Interviewer: The target is a DUF1573 domain-containing protein from Siphonobacter: MKSKFVVGLLCWGLLFSCNTGKQETTTTDDPTKFPILKFDQPEVDLGKVTEGDTLLHRFAFKNTGNAPLVIQSASASCGCTVPVIPLKPIAPGDTSSLLVKFNSKNKVGANTKTVTVVSNTKPETTTVAFRVEVLETSTH

The starting antibody Fv, numbered sequentially along each chain, is: VH: QVQLVQSGAEVKKPGASVKVSCKAFGYSLLLYDVHWVRQAPGQGLEWVGWIDFGKGETRYAQKFQGRVTMTRDTSISTAYMELSRLRSDDTAVYYCARTPPVSPDGMKSWGQGTMVTVSS VL: DIQMTQSPSSVSASVGDRVTIACQASQYLEYSLNWYQQRPGKAPQLLIYAEIFLDSGVPSRFSGSGSGTDFTLTINSLQPEDFATYYCQQDYDTPWTFGGGTKLEIK

Folding the sequences together gives this model.
């Protein structure tokens, strides 16, 4: 399933090329160069929604390392939560975000959901989480 | 099914004010942002601003700053938009719409629109 | 303010045709492009949000694609009920802005 990321990364690298026209890659030959994935708020309380609502949240992050950062995949523990990753490499010092869609149907009550992000960092996995309280629909 | 019902059509003279209401039936608006969008006859859509219905915080497009006020009454699930110092180019259908409270994902539920006609 | 440019301003097509509508933003957007349909005399209705997601109940013949500054709405196998005006809209930054609209007419 890596072909999606490879194709997308190759295409997007050209849009932000500032110098060589060379596509930025996930691989570096220099062992002193490494990306760092830093989320601004890796855990967030999203408050309350009504059952049936679709909720979108952007987990903002920055590459605080010195090599290009590639988000390779993201997964959630349930099908109610769908992550969307940026396909282009993130240059050192640049920001981007992970989009998360949450479907609140049949989820009345307190919900805590986690998303595991795989990247070219060490360690390769980083977790973000959100909490949301899903209220019953008023029938009055 | 959320239903947003707006107040009826208004005819105003230049310099007057208009206050349009938008009432939710079947649901509380407390968790939602309410947006106002207008459409002049034969023209496209223009965002006027929003109100966080629960908190009462507002944001207006700069072109309306100083002329628009958005308010709400939480006890009757009703949002209001008041536009002052009306001019003929304010003639439009004014829509209310809501978005989810935490992150905008488009304006899914819309009122039926309120025609405001400004004529001398 | 972020400028949204739609093309074409109108298109004539027949039932069964494939139609594409373009939308361009004056700056880079991130998960922030929505598409609306407005039938004559009606309020707009959300079709697509966050660039690619169909709103609940929207037929699968509609799709959104593109990213960054260039976006496309595609209607496969046009149906009689699809004759309407289509708007793109950004929610990346205030003021939220709409494209000028694309009127889809029956040929």
């Amino acid at each position: 399933m890596k072909s999606k990321f490879v194709v997308g990364l190759l295409c997007w690298g050209l849009l932000f090329s500032c110098n060589t026209g060379k596509q930025e890659t996930t691989t570096t030959d220099d062992p002193t160069k490494f990306p760092i994935l830093k989320f601004d708020q890796p855990e967030v309380d999203l408050g309350k929604v009504t059952e049936g609502d679709t909720l979108l949240h952007r987990f903002a992050f920055k590459n605080t390392g010195n090599a290009p950062l590639v988000i390779q995949s993201a997964s959630a523990s349930c099908g109610c939560t769908v992550p969307v990753i940026p396909l282009k490499p993130i240059a050192p010092g640049d920001t981007s975000s992970l989009l998360v869609k949450f479907n609140s149907k049949n989820k009345v009550g307190a919900n805590t959901k986690t998303v595991t992000v795989v990247s070219n960092t060490k360690p390769e996995t980083t977790t973000v989480a959100f909490r949301v309280e899903v209220l019953e629909t008023s029938t009055h | 099914q959320v239903q947003l019902v707006q107040s009826g059509a208004e005819v105003k003279k230049p310099g007057a004010s208009v206050k349009v209401s938008c009432k939710a039936f079947g649901y509380s608006l407390l968790l939602y942002d309410v947006h106002w969008v207008r459409q002049a006859p034969g023209q496209g859509l223009e965002w006027v601003g929003w109100i966080d219905f629960g908190k009462g915080e507002t944001r207006y497009a700069q072109k309306f700053q100083g002329r628009v006020t958005m308010t709400r009454d939480t006890s009757i699930s009703t949002a209001y938009m008041e536009l002052s110092r009306l001019r003929s180019d304010d003639t439009a259908v004014y829509y209310c719409a809501r978005t989810p409270p935490v992150s905008p994902d488009g304006m899914k539920s819309w009122g039926q629109g309120t025609m405001v006609t400004v004529s001398s | 303010d972020i400028q949204m440019t739609q093309s074409p301003s109108s298109v004539s097509a027949s039932v069964g045709d494939r139609v594409t509508i373009a939308c361009q933003a004056s700056q880079y957007l991130e998960y922030s492009l929505n598409w609306y349909q407005q039938r004559p005399g009606k309020a707009p209705q959300l079709l697509i949000y966050a660039e690619i997601f169909l709103d609940s109940g929207v037929p699968s013949r509609f799709s959104g694609s593109g990213s960054g500054t260039d976006f496309t709405l595609t209607i496969n196998s046009l149906q009689p009920e699809d004759f309407a005006t289509y708007y793109c809209q950004q929610d990346y930054d205030t003021p939220w802005t709409f494209g000028g609209g694309t009127k889809l007419e029956i040929k």

Designer: All structures and effects on binding here are computed, not measured.

Interviewer: The first step puts arginine in place of heavy Ser103 and tryptophan in place of light Tyr31. Is predicted binding better or worse?

Designer: Worse, by prediction, so the start remains the parent. Neither design docks convincingly, so contacts cannot explain why.

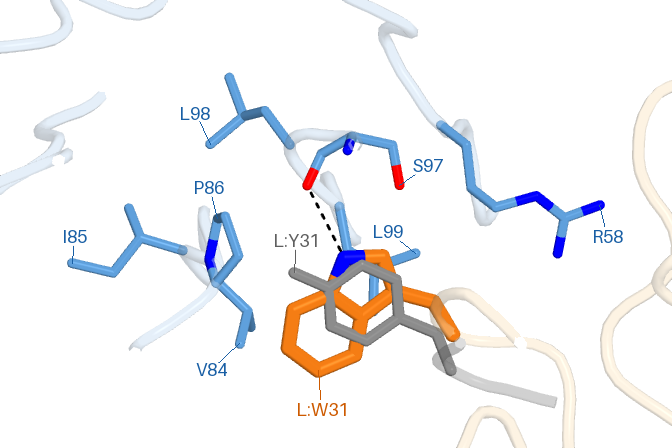
Tryptophan in place of light Tyr31 near target Arg58, Val84 and Leu99, with the old side chain gray, the new orange and the target's residues blue. Dashes in these pictures mark polar contacts in a single prediction; the description keeps to bonds found in a majority of the models.

Interviewer: Would threonine in place of heavy Gly26 and arginine in place of light Ser32 give a better predicted binder?

Designer: No, a worse one is predicted, again with no reliable contacts before or after.

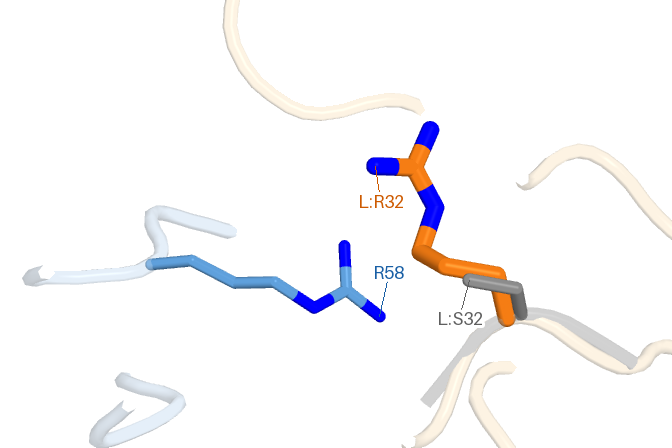
Arginine in place of light Ser32, near target Arg58.

Interviewer: With leucine in place of heavy Pro100 and isoleucine in place of heavy Val102, both in CDR-H3, is it predicted to bind less or more avidly?

Designer: More avidly in the model, and this becomes the parent. A credible complex emerges, with heavy Leu100 against target Val49 and Asp53, and heavy Ile102 against target Leu46 and Leu55. Larger aliphatic side chains may suit this mostly hydrophobic patch, though neither change is isolated.

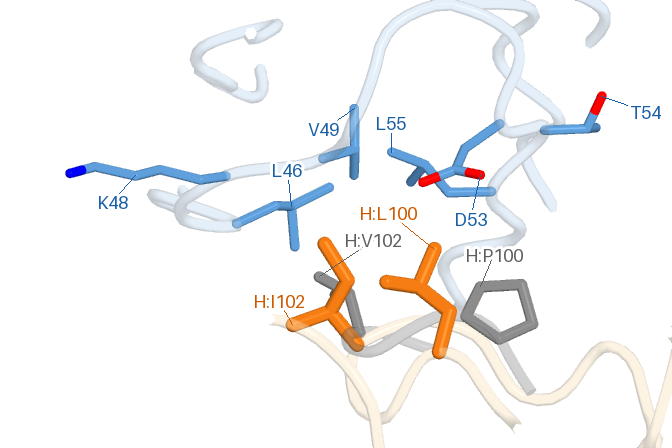
Leucine and isoleucine in place of heavy Pro100 and Val102, near target Leu46, Val49 and Leu55.

Interviewer: What about glycine in place of heavy Tyr32 and asparagine in place of light Tyr31?

Designer: The heavy tyrosine hydrogen-bonds to target Thr50 and Asp53; the light one rests on target Leu99. Predicted binding is far worse, with no dependable placement, plausibly because two aromatic contacts disappear together.

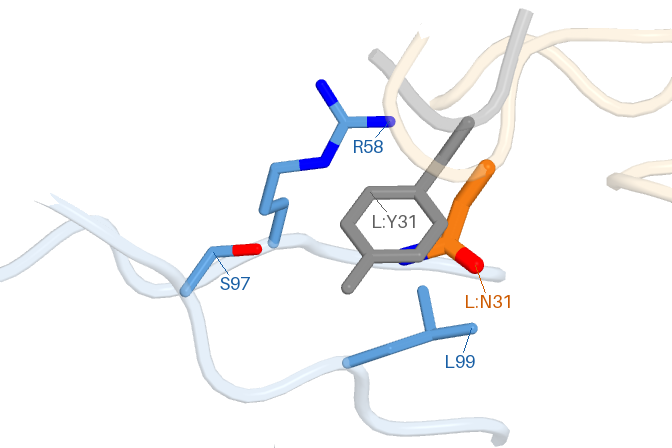
Asparagine in place of light Tyr31, near target Arg58, Ser97 and Leu99.

Interviewer: Is it expected to be stickier with methionine in place of heavy Tyr27 and phenylalanine in place of heavy Tyr32?

Designer: In CDR-H1, Tyr27 grazes target Thr50 and Ser138, while Tyr32 makes those hydrogen bonds. The variant is predicted to be far less sticky, and docking becomes uncertain. Phenylalanine's lack of a hydroxyl may matter, but so may the methionine.

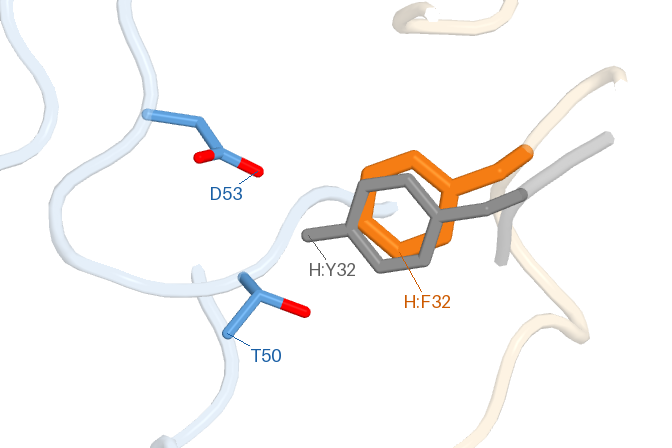
Phenylalanine in place of heavy Tyr32, near target Thr50 and Asp53.

Interviewer: How does predicted binding respond to alanine in place of both heavy Leu100 and Pro101?

Designer: The leucine touches target Val49 and Asp53; the proline has no consistent partner. Predicted binding improves, making this the parent. Neither alanine holds a contact, but the antibody shifts. Light Tyr31 gains packing against target Val84 and hydrogen bonds with target Arg58 and Ser97. Heavy Tyr32, Ile102 and Ser103 lose their contacts with target Thr50, Leu46 and Leu55, respectively. Removing proline's backbone constraint may let the loop settle differently.

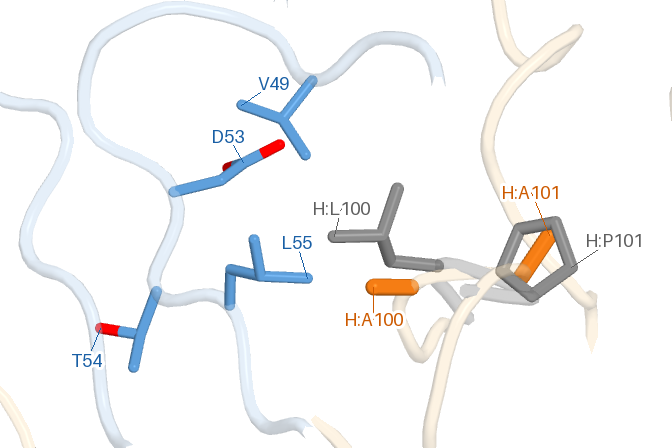
Alanines in place of heavy Leu100 and Pro101, near target Val49, Asp53 and Leu55.

Interviewer: Would serine in place of heavy Gly26 and leucine in place of heavy Ile102 give a better predicted binder?

Designer: The glycine has no lasting contact, and the isoleucine leans on target Leu55. A far worse binder is predicted. The leucine reaches target Leu46 as well, but light Phe53 loses target Val82. Different branching might disturb the fit, though the contacts hardly explain so large a drop.

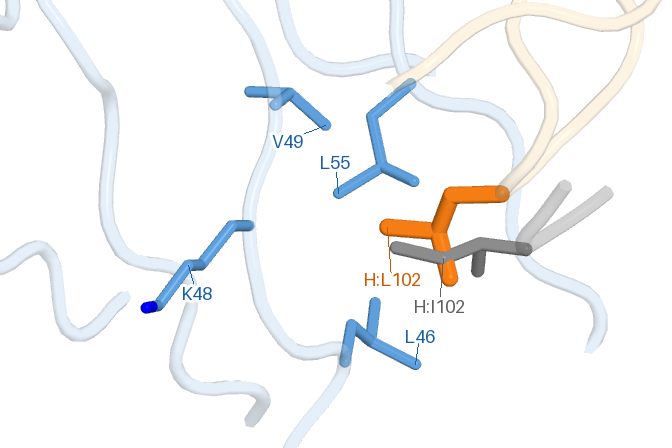
Leucine in place of heavy Ile102, near target Leu46 and Leu55.

Interviewer: Is it expected to bind less or more avidly with methionine in place of heavy Ser103 and aspartate in place of light Ser32?

Designer: The heavy serine hydrogen-bonds to target Leu56's backbone; the light one brushes target Arg58. Far less avidly, the model says. Methionine lies against target Leu56 and His57, and aspartate forms salt bridges with target Lys4 and Arg58. However, the heavy serine's bond is gone, light Tyr31 loses its bond to target Arg58, and light Phe53 leaves target Val82. New charge pairs apparently cannot compensate.

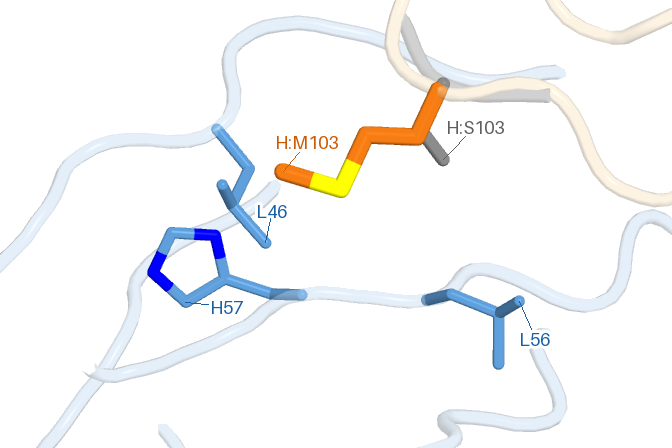
Methionine in place of heavy Ser103 near target Leu56 and His57, with the parent laid onto the new pose.

Interviewer: How about aspartate in place of heavy Leu31 and tryptophan in place of light Tyr49?

Designer: The leucine meets target Lys48 and Val49; the tyrosine, a framework residue, covers target Thr54, Leu56 and Lys101. Expected binding is much worse, with no trustworthy arrangement. A charge may be unwelcome at the first site, or a bigger ring at the second.

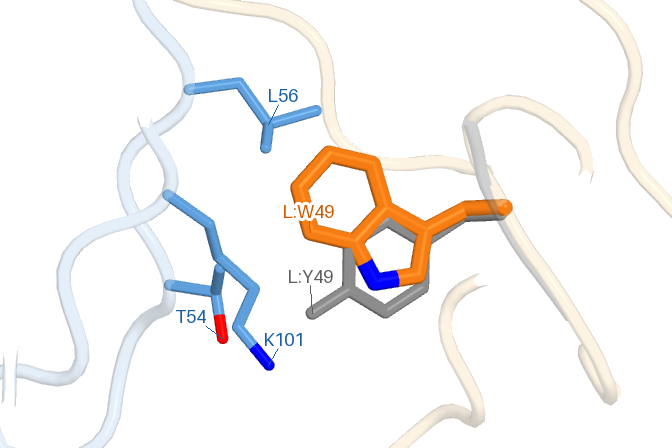
Tryptophan in place of light Tyr49, overlaid on the parent's pose near target Thr54, Leu56 and Lys101.

Interviewer: Is it predicted to be stickier with phenylalanine in place of light Tyr49 and tyrosine in place of light Phe53?

Designer: Light Tyr49 covers that same patch, and Phe53, in CDR-L2, contacts target Val82, Val84 and Lys101. The variant is far less sticky, by prediction, and its placement is unclear. Only hydroxyls differ, suggesting that at least one site is particular about polarity or space.

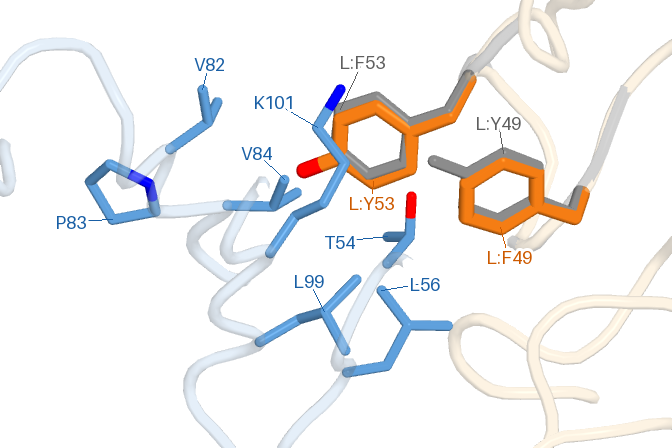
Phenylalanine and tyrosine in place of light Tyr49 and Phe53, overlaid on the parent's pose near target Leu56, Val82 and Lys101.

Interviewer: Is computed binding better or worse with isoleucine in place of light Glu30 and glutamine in place of light Ser32?

Designer: In CDR-L1, the glutamate hydrogen-bonds to target Ser96 and Ser97, and the serine skims target Arg58. Predicted binding drops sharply, leaving no reliable complex. Isoleucine's side chain cannot make those bonds, which may contribute.

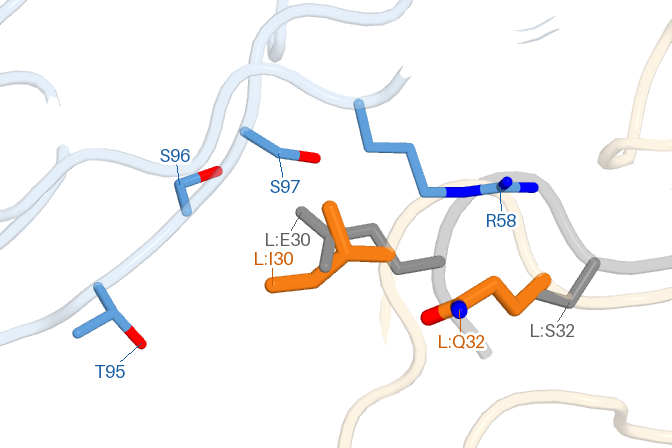
Isoleucine and glutamine in place of light Glu30 and Ser32, near target Arg58, Ser96 and Ser97.

Interviewer: Would glycine in place of heavy Leu31 and phenylalanine in place of heavy Asp105 improve the prediction?

Designer: The leucine sits against target Lys48 and Val49, the aspartate against target Leu56. No, a much worse binder is expected, with uncertain docking. Glycine probably gives up useful packing, and phenylalanine may crowd its neighbors.

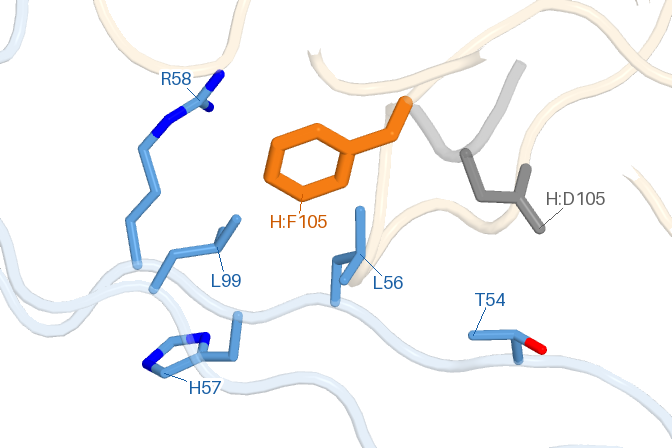
Phenylalanine in place of heavy Asp105, near target Leu56 and Arg58.

Interviewer: Is it predicted to bind less or more avidly with glutamine in place of heavy Ile102 and tyrosine in place of light Ala50?

Designer: The isoleucine contacts target Leu55, and the alanine just reaches target Leu56 and Leu99. Far less avidly in the prediction, which finds no convincing fit. Glutamine may be too polar for its patch, or tyrosine too bulky.

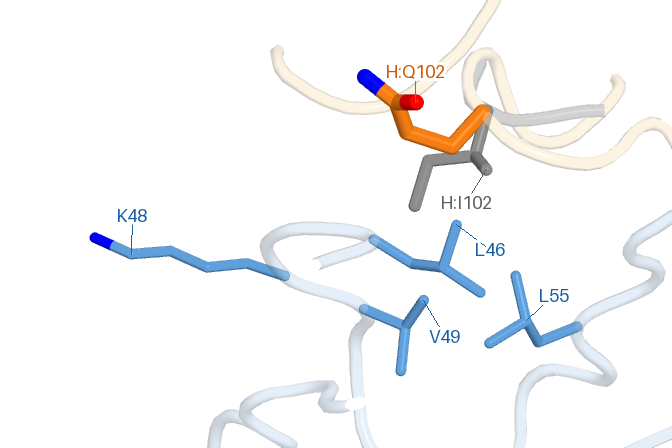
Glutamine in place of heavy Ile102, overlaid on the parent's pose near target Leu46 and Leu55.

Interviewer: What happens with lysine in place of heavy Gly26 and glutamine in place of light Tyr31?

Designer: The glycine has no regular partner. The tyrosine nestles among target Arg58, Val84 and Leu99, hydrogen-bonding to the backbone of target Val84 and Ser97. Computed binding is far worse and the placement doubtful. Glutamine can hydrogen-bond too, but probably cannot replace the ring's broad surface.

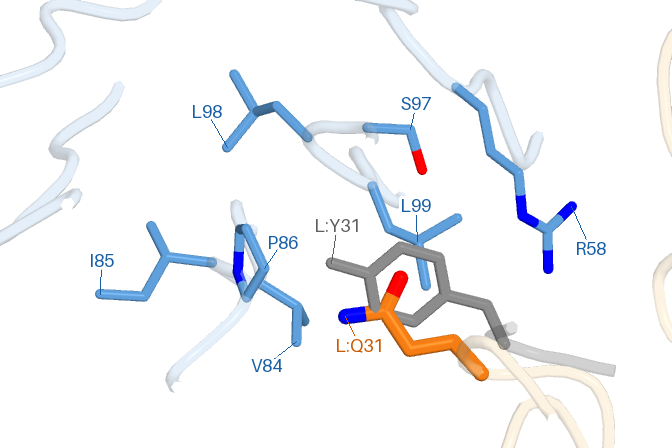
Glutamine in place of light Tyr31, near target Arg58, Val84 and Leu99.

Interviewer: Is it predicted to be stickier with leucine in place of heavy Tyr32 and glycine in place of heavy Ser103?

Designer: The old residues hydrogen-bond to target Asp53 and Leu56, respectively. The variant is expected to be much less sticky. Both replacements only graze those partners, so the lost bonds and packing are a likely cause.

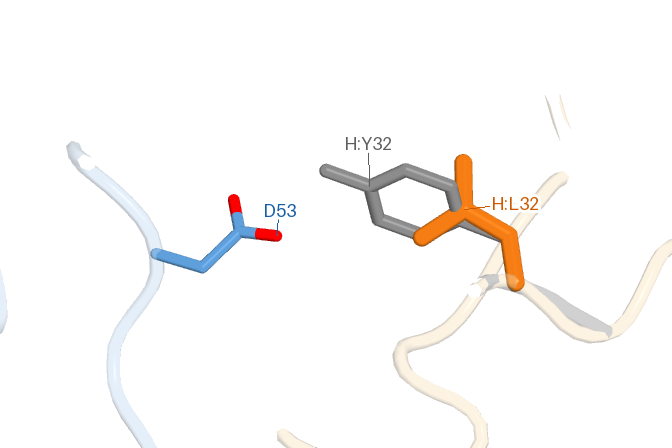
Leucine in place of heavy Tyr32 near target Asp53, with the parent laid onto the new pose.

Interviewer: Is modelled binding better or worse with leucine in place of heavy Ala100 and serine in place of light Asp93?

Designer: Neither old residue keeps a target contact. Predicted binding improves, and both changes carry forward. The serine, in CDR-L3, also lacks a partner, while the leucine fits against target Val49, Asp53 and Leu55. Since its earlier removal accompanied a gain, leucine may work better beside heavy Ala101 than beside proline, though the serine could contribute.

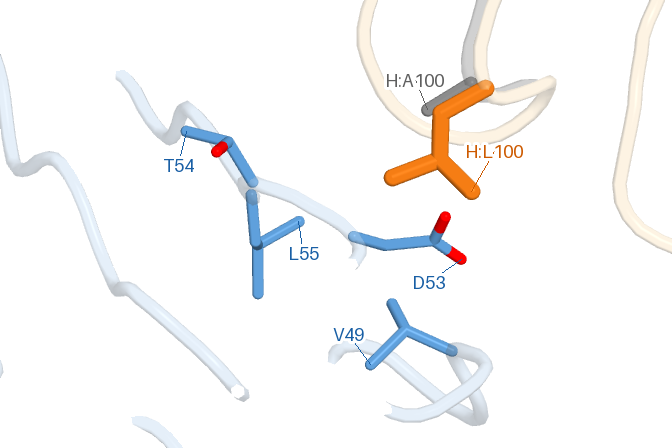
Leucine in place of heavy Ala100, near target Val49, Asp53 and Leu55.

Interviewer: Would tyrosine in place of heavy Leu31 and glycine in place of heavy Ile102 give a better predicted binder?

Designer: The leucine touches target Lys48 and Val49, the isoleucine target Leu55. No, a far worse one is predicted. The antibody shifts, tyrosine meets target Lys48 and Leu135, and glycine holds no contact. Lost hydrophobic packing is a plausible cause.

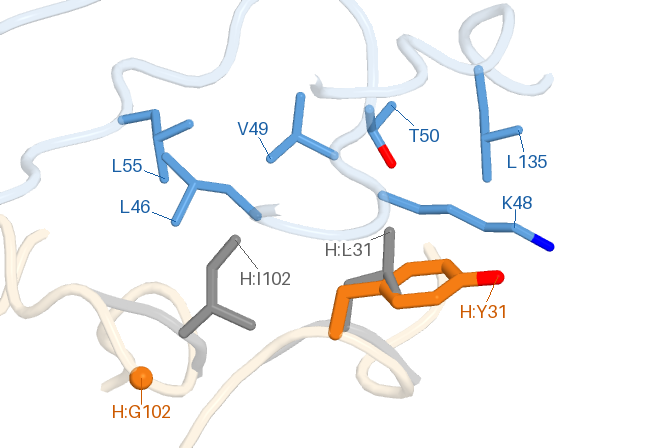
Tyrosine and glycine in place of heavy Leu31 and Ile102, near target Lys48, Leu55 and Leu135.

Interviewer: Which design is best overall?

Designer: The one carrying heavy Leu100, Ala101 and Ile102 with light Ser93. It has a confidently modelled interface and far better predicted binding than the start: VH: QVQLVQSGAEVKKPGASVKVSCKAFGYSLLLYDVHWVRQAPGQGLEWVGWIDFGKGETRYAQKFQGRVTMTRDTSISTAYMELSRLRSDDTAVYYCARTLAISPDGMKSWGQGTMVTVSS VL: DIQMTQSPSSVSASVGDRVTIACQASQYLEYSLNWYQQRPGKAPQLLIYAEIFLDSGVPSRFSGSGSGTDFTLTINSLQPEDFATYYCQQDYSTPWTFGGGTKLEIK

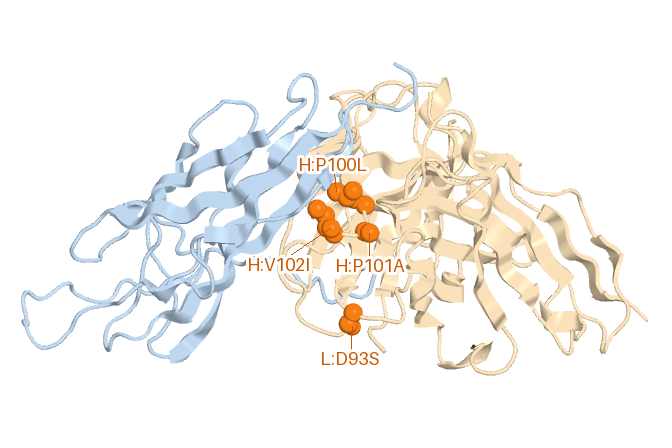
The final complex, target pale blue and binder pale orange, with side chains that differ from the start as orange spheres.

Interviewer: What does this target want from a binder?

Designer: The predictions favor aliphatic side chains at heavy 31, 100 and 102, around target Val49 and Leu55. Beside them, heavy Tyr32 and Ser103 offer hydroxyls to target Asp53 and the backbone of target Leu56. Light Tyr31, Tyr49 and Phe53 spread aromatic rings over target Leu56, Val82, Val84, Leu99 and Lys101, while light Glu30 hydrogen-bonds to target Ser97.

Because changes come in pairs, each preference is an inference. Still, the predictions argue against glycine at these contacts, polar residues at the aliphatic sites, and trading hydrogen bonds and packing for salt bridges. Even swapping tyrosine with phenylalanine, or isoleucine with leucine, should not be assumed harmless.